Interviewer: What chemical problem does this site on bacterial acylphosphatase pose for a nanobody?

Designer: It is a largely nonpolar patch of helix and loop, with an arginine as its one charged side chain. A binder has to fit the hydrophobic surface without burying polar groups unpartnered. Every structure and outcome we discuss is a prediction, and none rests on measurement.

Interviewer: The target sequence is: MKRFRCYFSGRVQGVGFRFYVERAALGFPGLTGFVRNLADGRVEVVAEAEGPVLDAFLEALRGGDLGRNVRRLEVLEEKATGAFADFRITF

The starting nanobody is: QVQLQESGGGLVQAGGSLRLSCAASGSIFGILYMGWYRQAPGKQRELVAAINDNGFEAYANSVKGRFTISRDNAANTVYLQMNSLKPEDTAVYYCNVKVLGEGGDAQNYWGQGTQVTVSS

A model of the two together, with the target as the first chain:
């Protein structure tokens, strides 16, 4: 079990990107966390799952319909805490 | 209201191969993912491999390069091809399917489990 904190830069706000992330998360076993817009124009995703599942999730986000909107993705690994019951859009 | 039929387990010598299959039937309005977990005696159940509705695959590091997950969407069936089997692969293997119900809610289903035993 790992936690990734991800920052997406590009055309990622006002284009349905948070819903795109939320829908993608449904297709990954044991994936929990949140997605939100940041005031600086980035989107933050915090996700907890097994490492291989997190890797596949990020590949899906980059390769899907809105993946071409992403100019930069920063990923920080953190200690997983089991803090989340599901994956949600938050504010 | 969803039934899972597992098959393909058994006893095999180290270095051998097995193919697991799991067919989902019943009230299915969409499959979000299908996959396999395993549980060895005295251990927690662990993810082995999964494949989702967009074809993305995840594998446990211990099985990468040896196991291949695939599915037949028309048959709602997932397969696990297990090659180069090792004694540490010995476990009960459980099919896991996450589906959308008629009301749009997501539900997990688990198979009864099939024993895989790899002798040295």
């Amino acid at each position: 079990m790992k936690r990734f904190r991800c920052y997406f830069s590009g055309r990622v706000q006002g284009v349905g990107f948070r819903f795109y992330v939320e829908r993608a998360a449904l297709g990954f076993p044991g994936l929990t966390g949140f997605v939100r817009n940041l005031a600086d124009g980035r989107v933050e995703v915090v996700a907890e799952a097994e490492g291989p599942v997190l890797d596949a999730f990020l590949e899906a986000l980059r390769g899907g319909d809105l993946g071409r909107n992403v100019r930069r993705l920063e990923v920080l690994e953190e200690k997983a805490t089991g803090a989340f019951a599901d994956f949600r859009i938050t504010f | 209201q969803v039934q899972l039929q597992e098959s393909g387990g058994g006893l095999v010598q180290a270095g051998g191969s097995l193919r697991l299959s799991c067919a989902a039937s019943g009230s299915i309005f969409g499959i979000l993912y299908m996959g396999w977990y395993r549980q060895a005696p005295g251990k927690q159940r662990e993810l082995v491999a999964a494949i989702n509705d967009n074809g993305f695959e995840a594998y446990a590091n211990s099985v990468k390069g040896r196991f291949t997950i695939s599915r037949d969407n028309a048959a709602n069936t997932v397969y696990l091809q297990m090659n180069s089997l090792k004694p540490e692969d010995t476990a009960v293997y459980y099919c896991n399917v996450k589906v959308l119900g008629e009301g749009g809610d997501a539900q997990n289903y688990w198979g009864q489990g099939t024993q895989v035993t790899v002798s040295s």

Numbering runs sequentially along each chain, without an antibody scheme. What does L32F in the binder's CDR1 do?

Designer: Predicted affinity is much lower. L32 only grazes target R23, L26 and G27. The mutant has no reliable pose, so its contacts cannot explain the loss.

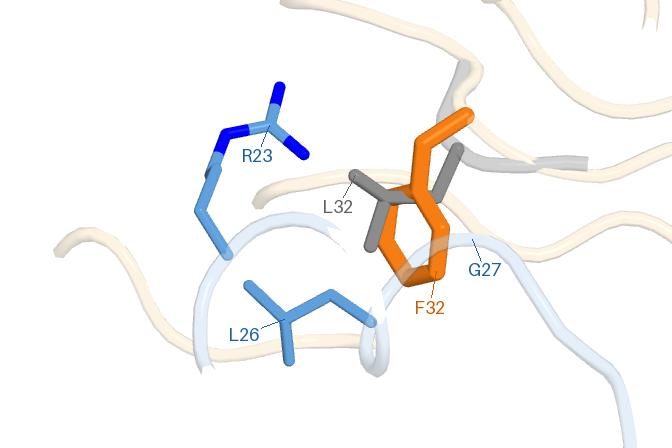
L32F overlaid on the earlier pose near target R23, L26 and G27, with the old side chain gray, the new orange and target residues blue. Only one of the repeated predictions is pictured each time, with dashes for its possible hydrogen bonds; a bond that most other predictions lack is treated as absent in the text.

Interviewer: And A58I/Y59L, in CDR2?

Designer: The pair gives higher predicted affinity and becomes the working design. A58 rests against target P52 and V53; isoleucine also reaches target F28 and A56, although binder F56 loses its contact with F28. Position 59 just brushes target P52 either way. Fuller hydrophobic packing at 58 is plausible, but neither replacement is tested alone.

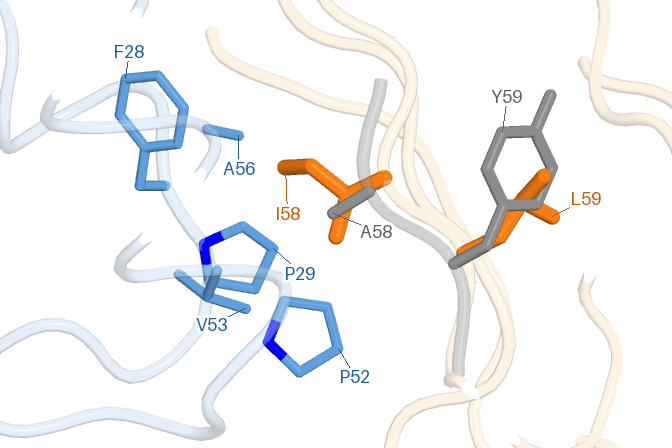
A58I/Y59L with target F28, P29, P52, V53 and A56.

Interviewer: What about G30E?

Designer: Predicted affinity is about the same. The binder's glycine has no steady contact, while glutamate forms a salt bridge with target R23. The cost of shedding water may offset the attraction. Glycine stays.

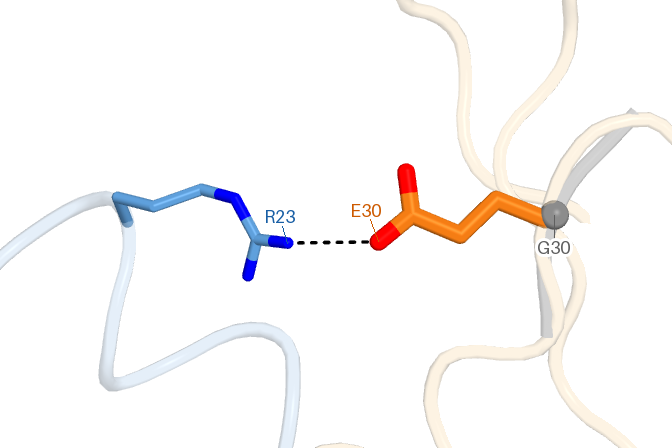
G30E beside target R23.

Interviewer: How does N52D fare?

Designer: It has far lower predicted affinity. N52 lies against target G27 and hydrogen-bonds to its backbone, whereas the mutant cannot be placed confidently. Aspartate lacks the amide's hydrogen-bond donor and adds a charge, either of which could matter.

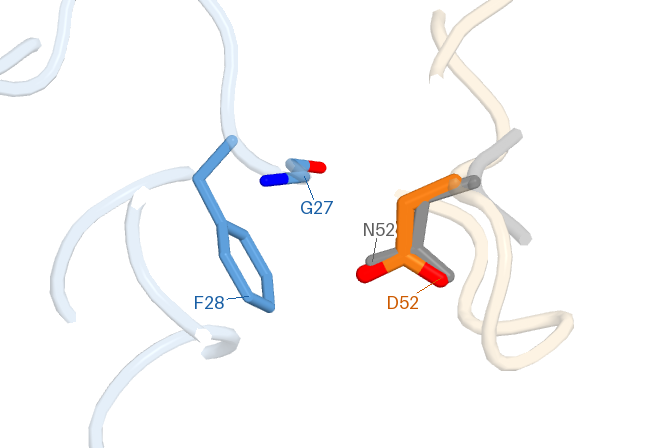
N52D on the earlier pose, with target G27 and F28.

Interviewer: What happens with Y33V, in CDR1?

Designer: Predicted affinity is lower. Valine touches target G27, F28 and P29, as tyrosine does, but probably covers them less fully. Elsewhere, binder D53 loses its salt bridge to target R23, while I58 gains target P29 and K98 hydrogen-bonds to the target's L26 backbone.

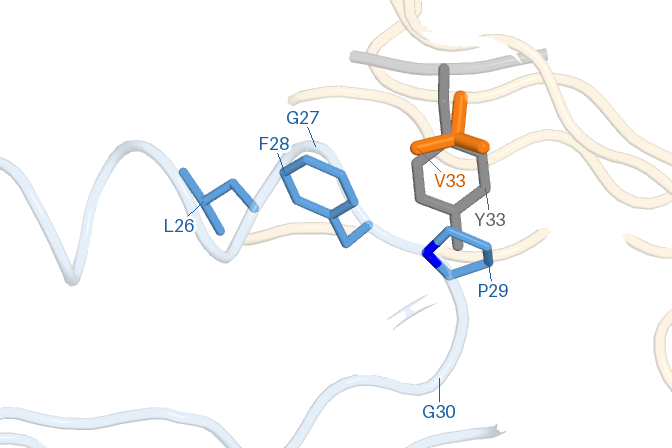
Y33V against target L26 through G30.

Interviewer: And L32F/N108D?

Designer: This mutant's predicted affinity is much lower. In the working design, L32 sits against target L26, and N108 in CDR3 has no lasting contact. No dependable pose emerges, and the two effects cannot be separated.

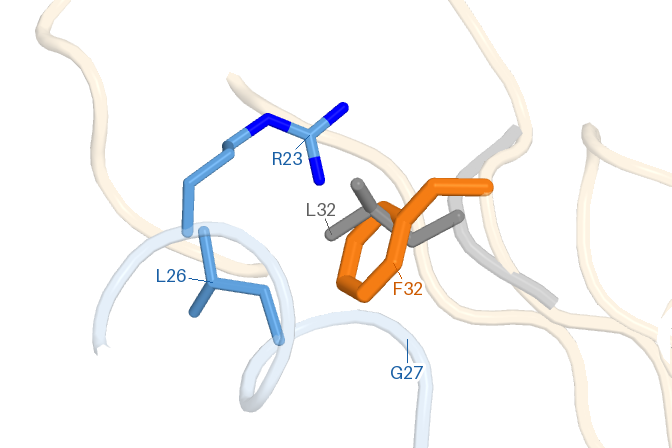
L32F on the earlier pose, near target R23, L26 and G27.

Interviewer: What does D53F/L59Y do?

Designer: It leaves predicted affinity essentially unchanged and is not kept. Position 53 trades its salt bridge with target R23 for packing against G27, and 59 still skims target P52. The bridge seems replaceable, at least in this combination.

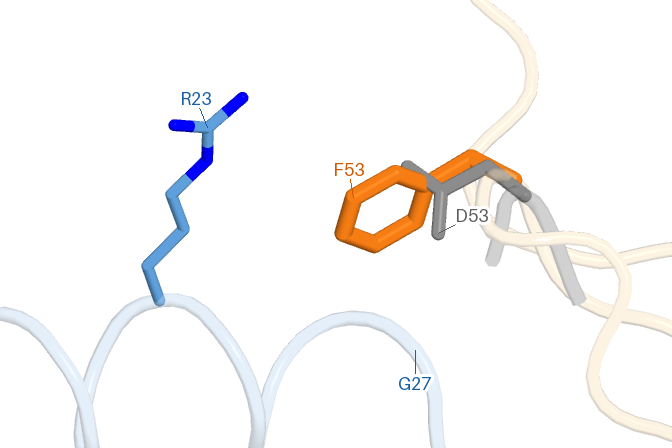
D53F with target R23 and G27.

Interviewer: How about Y33D?

Designer: Predicted affinity comes out lower, and the pose changes. Instead of covering target G27, F28 and P29, residue 33 meets F19 and R23, forming a salt bridge with R23 but approaching the like charge of E22. A carboxylate probably suits the nonpolar loop poorly.

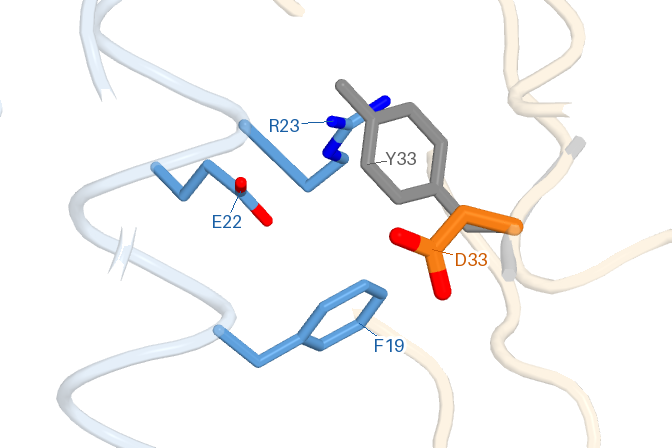
Y33D with target F19, E22 and R23, the old binder laid onto the new pose.

Interviewer: And the binder's F56L?

Designer: Predicted affinity hardly moves. Phenylalanine lies against target E59 and A60; leucine contacts target F28 instead, and binder L47 gains a backbone hydrogen bond to target E50. These exchanges appear to balance, and F56 stays.

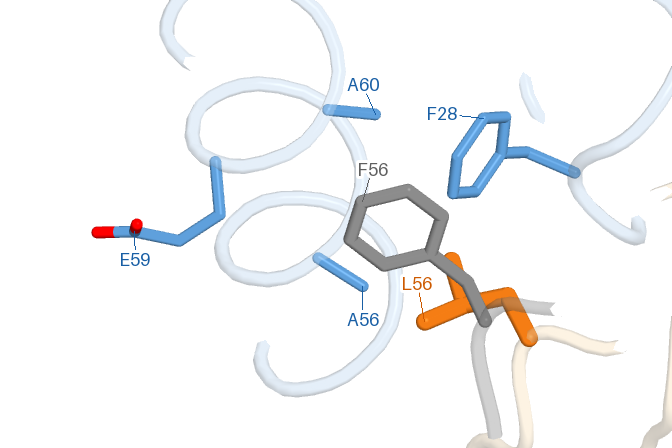
F56L among target F28, A56, E59 and A60.

Interviewer: What comes of A50L/F56W?

Designer: Much lower predicted affinity, with no trustworthy pose. Binder A50 sits against target P29, and F56 against target E59 and A60. Both replacements add bulk, so crowding is possible, but either could be responsible.

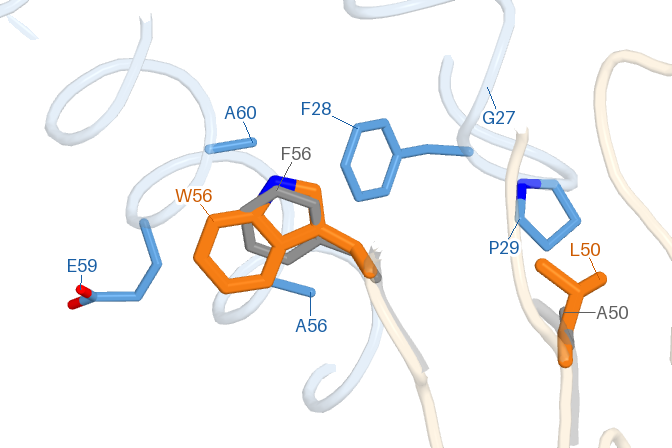
A50L/F56W with target G27, F28, P29, A56, E59 and A60.

Interviewer: What about K98F, in CDR3?

Designer: Predicted affinity is lower. Lysine and phenylalanine both scarcely reach target L26, and binder F56 regains target F28. These contacts do not explain the decline.

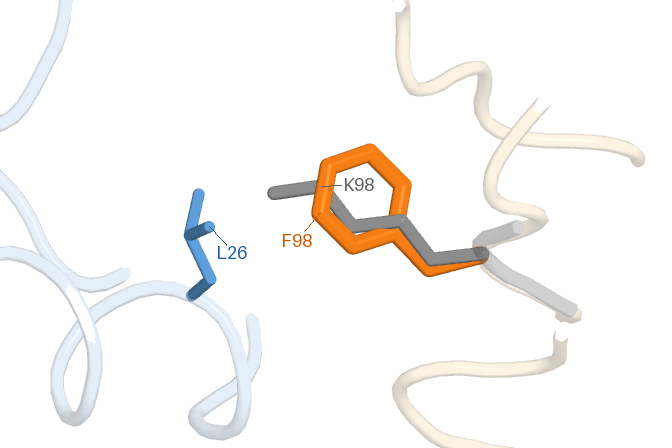
K98F near target L26.

Interviewer: And Y33W/L59E?

Designer: Together they make predicted affinity far lower. Y33 covers target G27, F28 and P29, and L59 grazes P52, but the mutant's placement is uncertain. The larger ring may not fit, or the new charge may interfere.

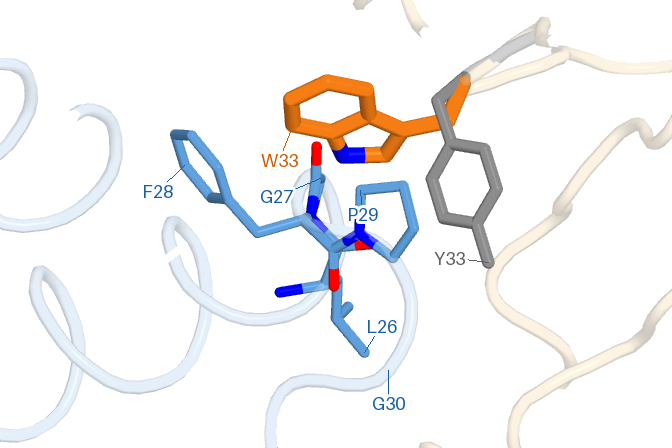
Y33W on the earlier pose, beside target L26 through G30.

Interviewer: How does Y33V/D53E compare?

Designer: Its predicted affinity is lower. Valine keeps target G27 and P29 but loses F28, while glutamate preserves the salt bridge to R23. Binder I58 again gains target P29, and K98 the hydrogen bond to L26. Since Y33V mutants fall short with or without the bridge, the missing ring is the likelier cause.

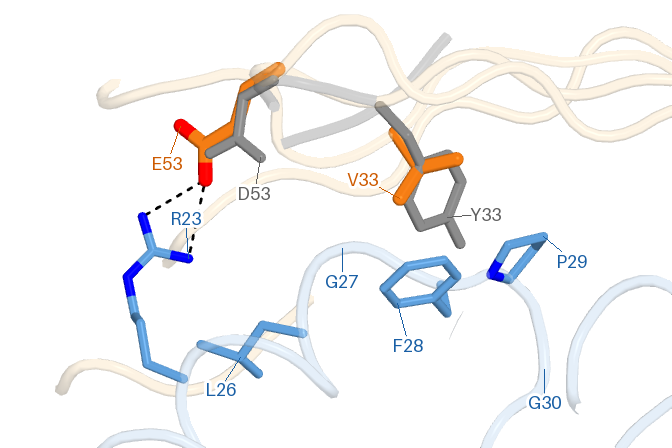
Y33V/D53E with target R23 and L26 through G30.

Interviewer: What does L59A change?

Designer: Predicted affinity stays level, and leucine is retained. Either side chain only brushes target P52. That indifference suggests the earlier gain from A58I/Y59L owes more to isoleucine.

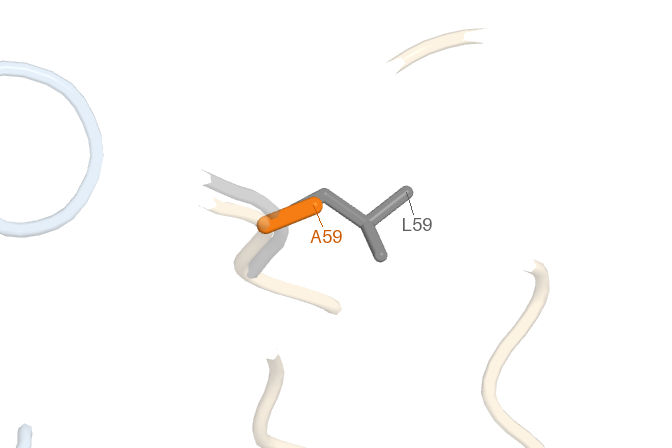
L59A, with no target residue close enough to draw.

Interviewer: And Y33R?

Designer: Here predicted affinity is much lower. Tyrosine's packing on target G27, F28 and P29 gives way to no convincing pose. A flexible, charged chain is presumably a poor substitute for a flat ring on this loop.

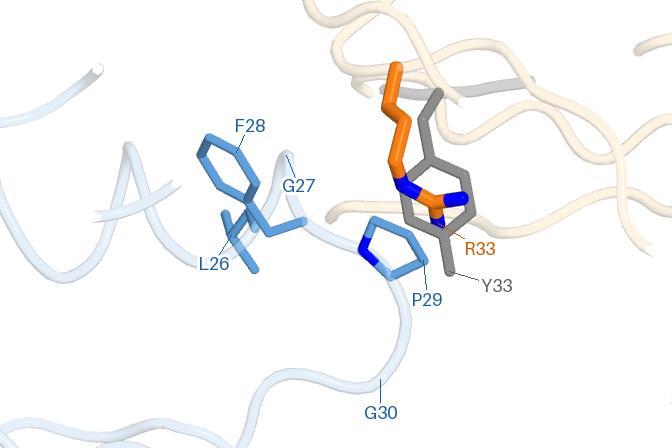
Y33R on the earlier pose, with target L26 through G30.

Interviewer: What about K98R?

Designer: Predicted affinity is higher, so it joins A58I/Y59L in the working design. Lysine hardly reaches target L26, whereas arginine hydrogen-bonds to its backbone. Arginine's longer reach and multiple donors probably help, and phenylalanine's side chain offers no donor at all.

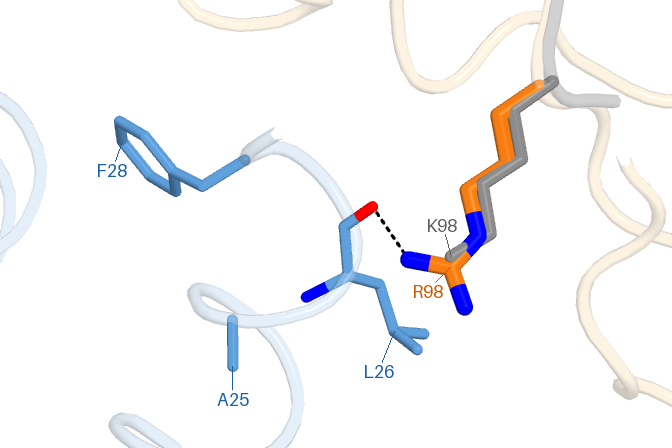
K98R with target A25, L26 and F28.

Interviewer: How does Y33V/A106S fare?

Designer: It has lower predicted affinity than the new working design. Valine holds only target G27, losing F28 and P29, although binder F56 picks up F28. Position 106 grazes target L26 before and after. This fits the other valine mutants, though serine could contribute.

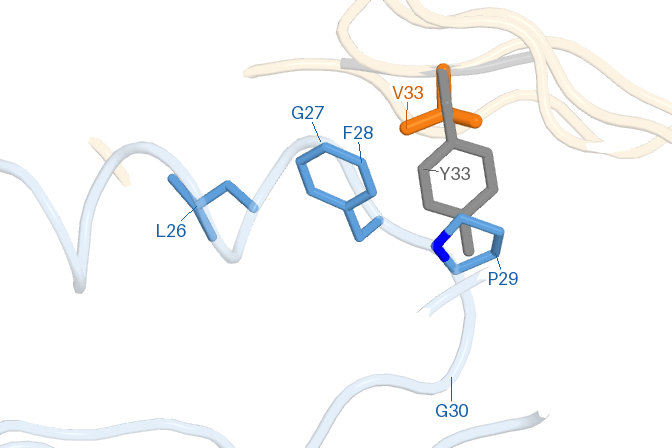
Y33V beside target L26 through G30.

Interviewer: And L32F on this working design?

Designer: Now predicted affinity is higher, and the replacement is kept. Leucine contacts target L26 alone; phenylalanine spans R23 and L26, and binder R98 also packs against L26. Both earlier L32F mutants carry K98, so arginine may steady an arrangement that accommodates the ring, though those mutants differ elsewhere too.

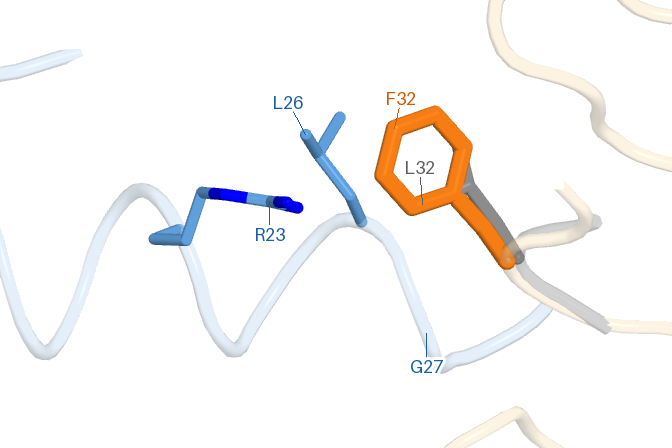
L32F with target R23, L26 and G27.

Interviewer: What does F32Y/F56T do?

Designer: The mutant has higher predicted affinity and is carried forward. Tyrosine keeps the packing on target R23 and L26. Binder position 56 leaves target A56, E59 and A60 for F28. The smaller threonine may fit better, or tyrosine's hydroxyl may suit a partly exposed position; neither can take sole credit.

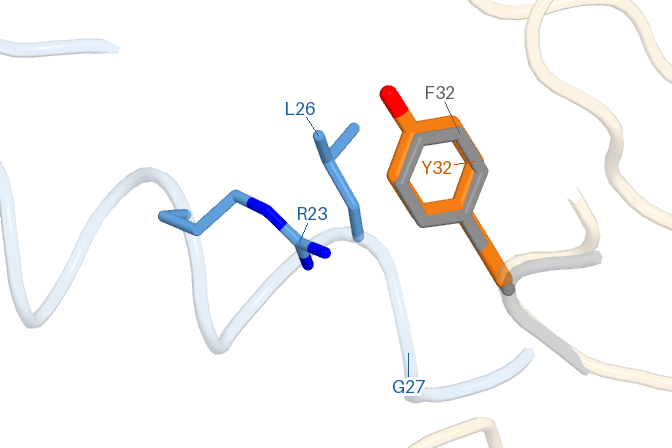
F32Y with target R23, L26 and G27.

Interviewer: Which design is best overall?

Designer: That one, which carries L32Y/F56T/A58I/Y59L/K98R relative to the start. Its predicted affinity is much higher than the starting nanobody's, and its interface is modelled with confidence.

Its sequence is: QVQLQESGGGLVQAGGSLRLSCAASGSIFGIYYMGWYRQAPGKQRELVAAINDNGTEILANSVKGRFTISRDNAANTVYLQMNSLKPEDTAVYYCNVRVLGEGGDAQNYWGQGTQVTVSS

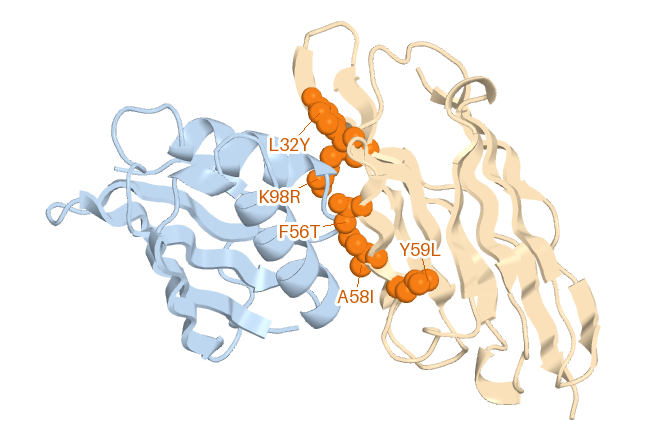
The final complex, with the target pale blue, the binder pale orange and side chains that differ from the start as orange spheres.

Interviewer: So what does this target want from a binder?

Designer: The predictions favor nonpolar cover for the target's G27, F28 and P29. Binder Y33 spans all three, with A50 and framework residues Y37 and L47 around P29. They also favor a branched hydrophobic side chain at binder 58, reaching target F28, P52, V53 and A56, and hydrogen-bond donors for the target backbone: N52 for G27, and R98 for L26.

An aromatic ring at binder 32, against target R23 and L26, is favored only in designs carrying R98. Binder 56 accepts smaller side chains that contact target F28, and 59 tolerates several uncharged ones. Salt bridges to target R23 seem to add little.

The predictions argue against replacing Y33, putting aspartate at 52 or phenylalanine at 98, and enlarging 50 and 56 together.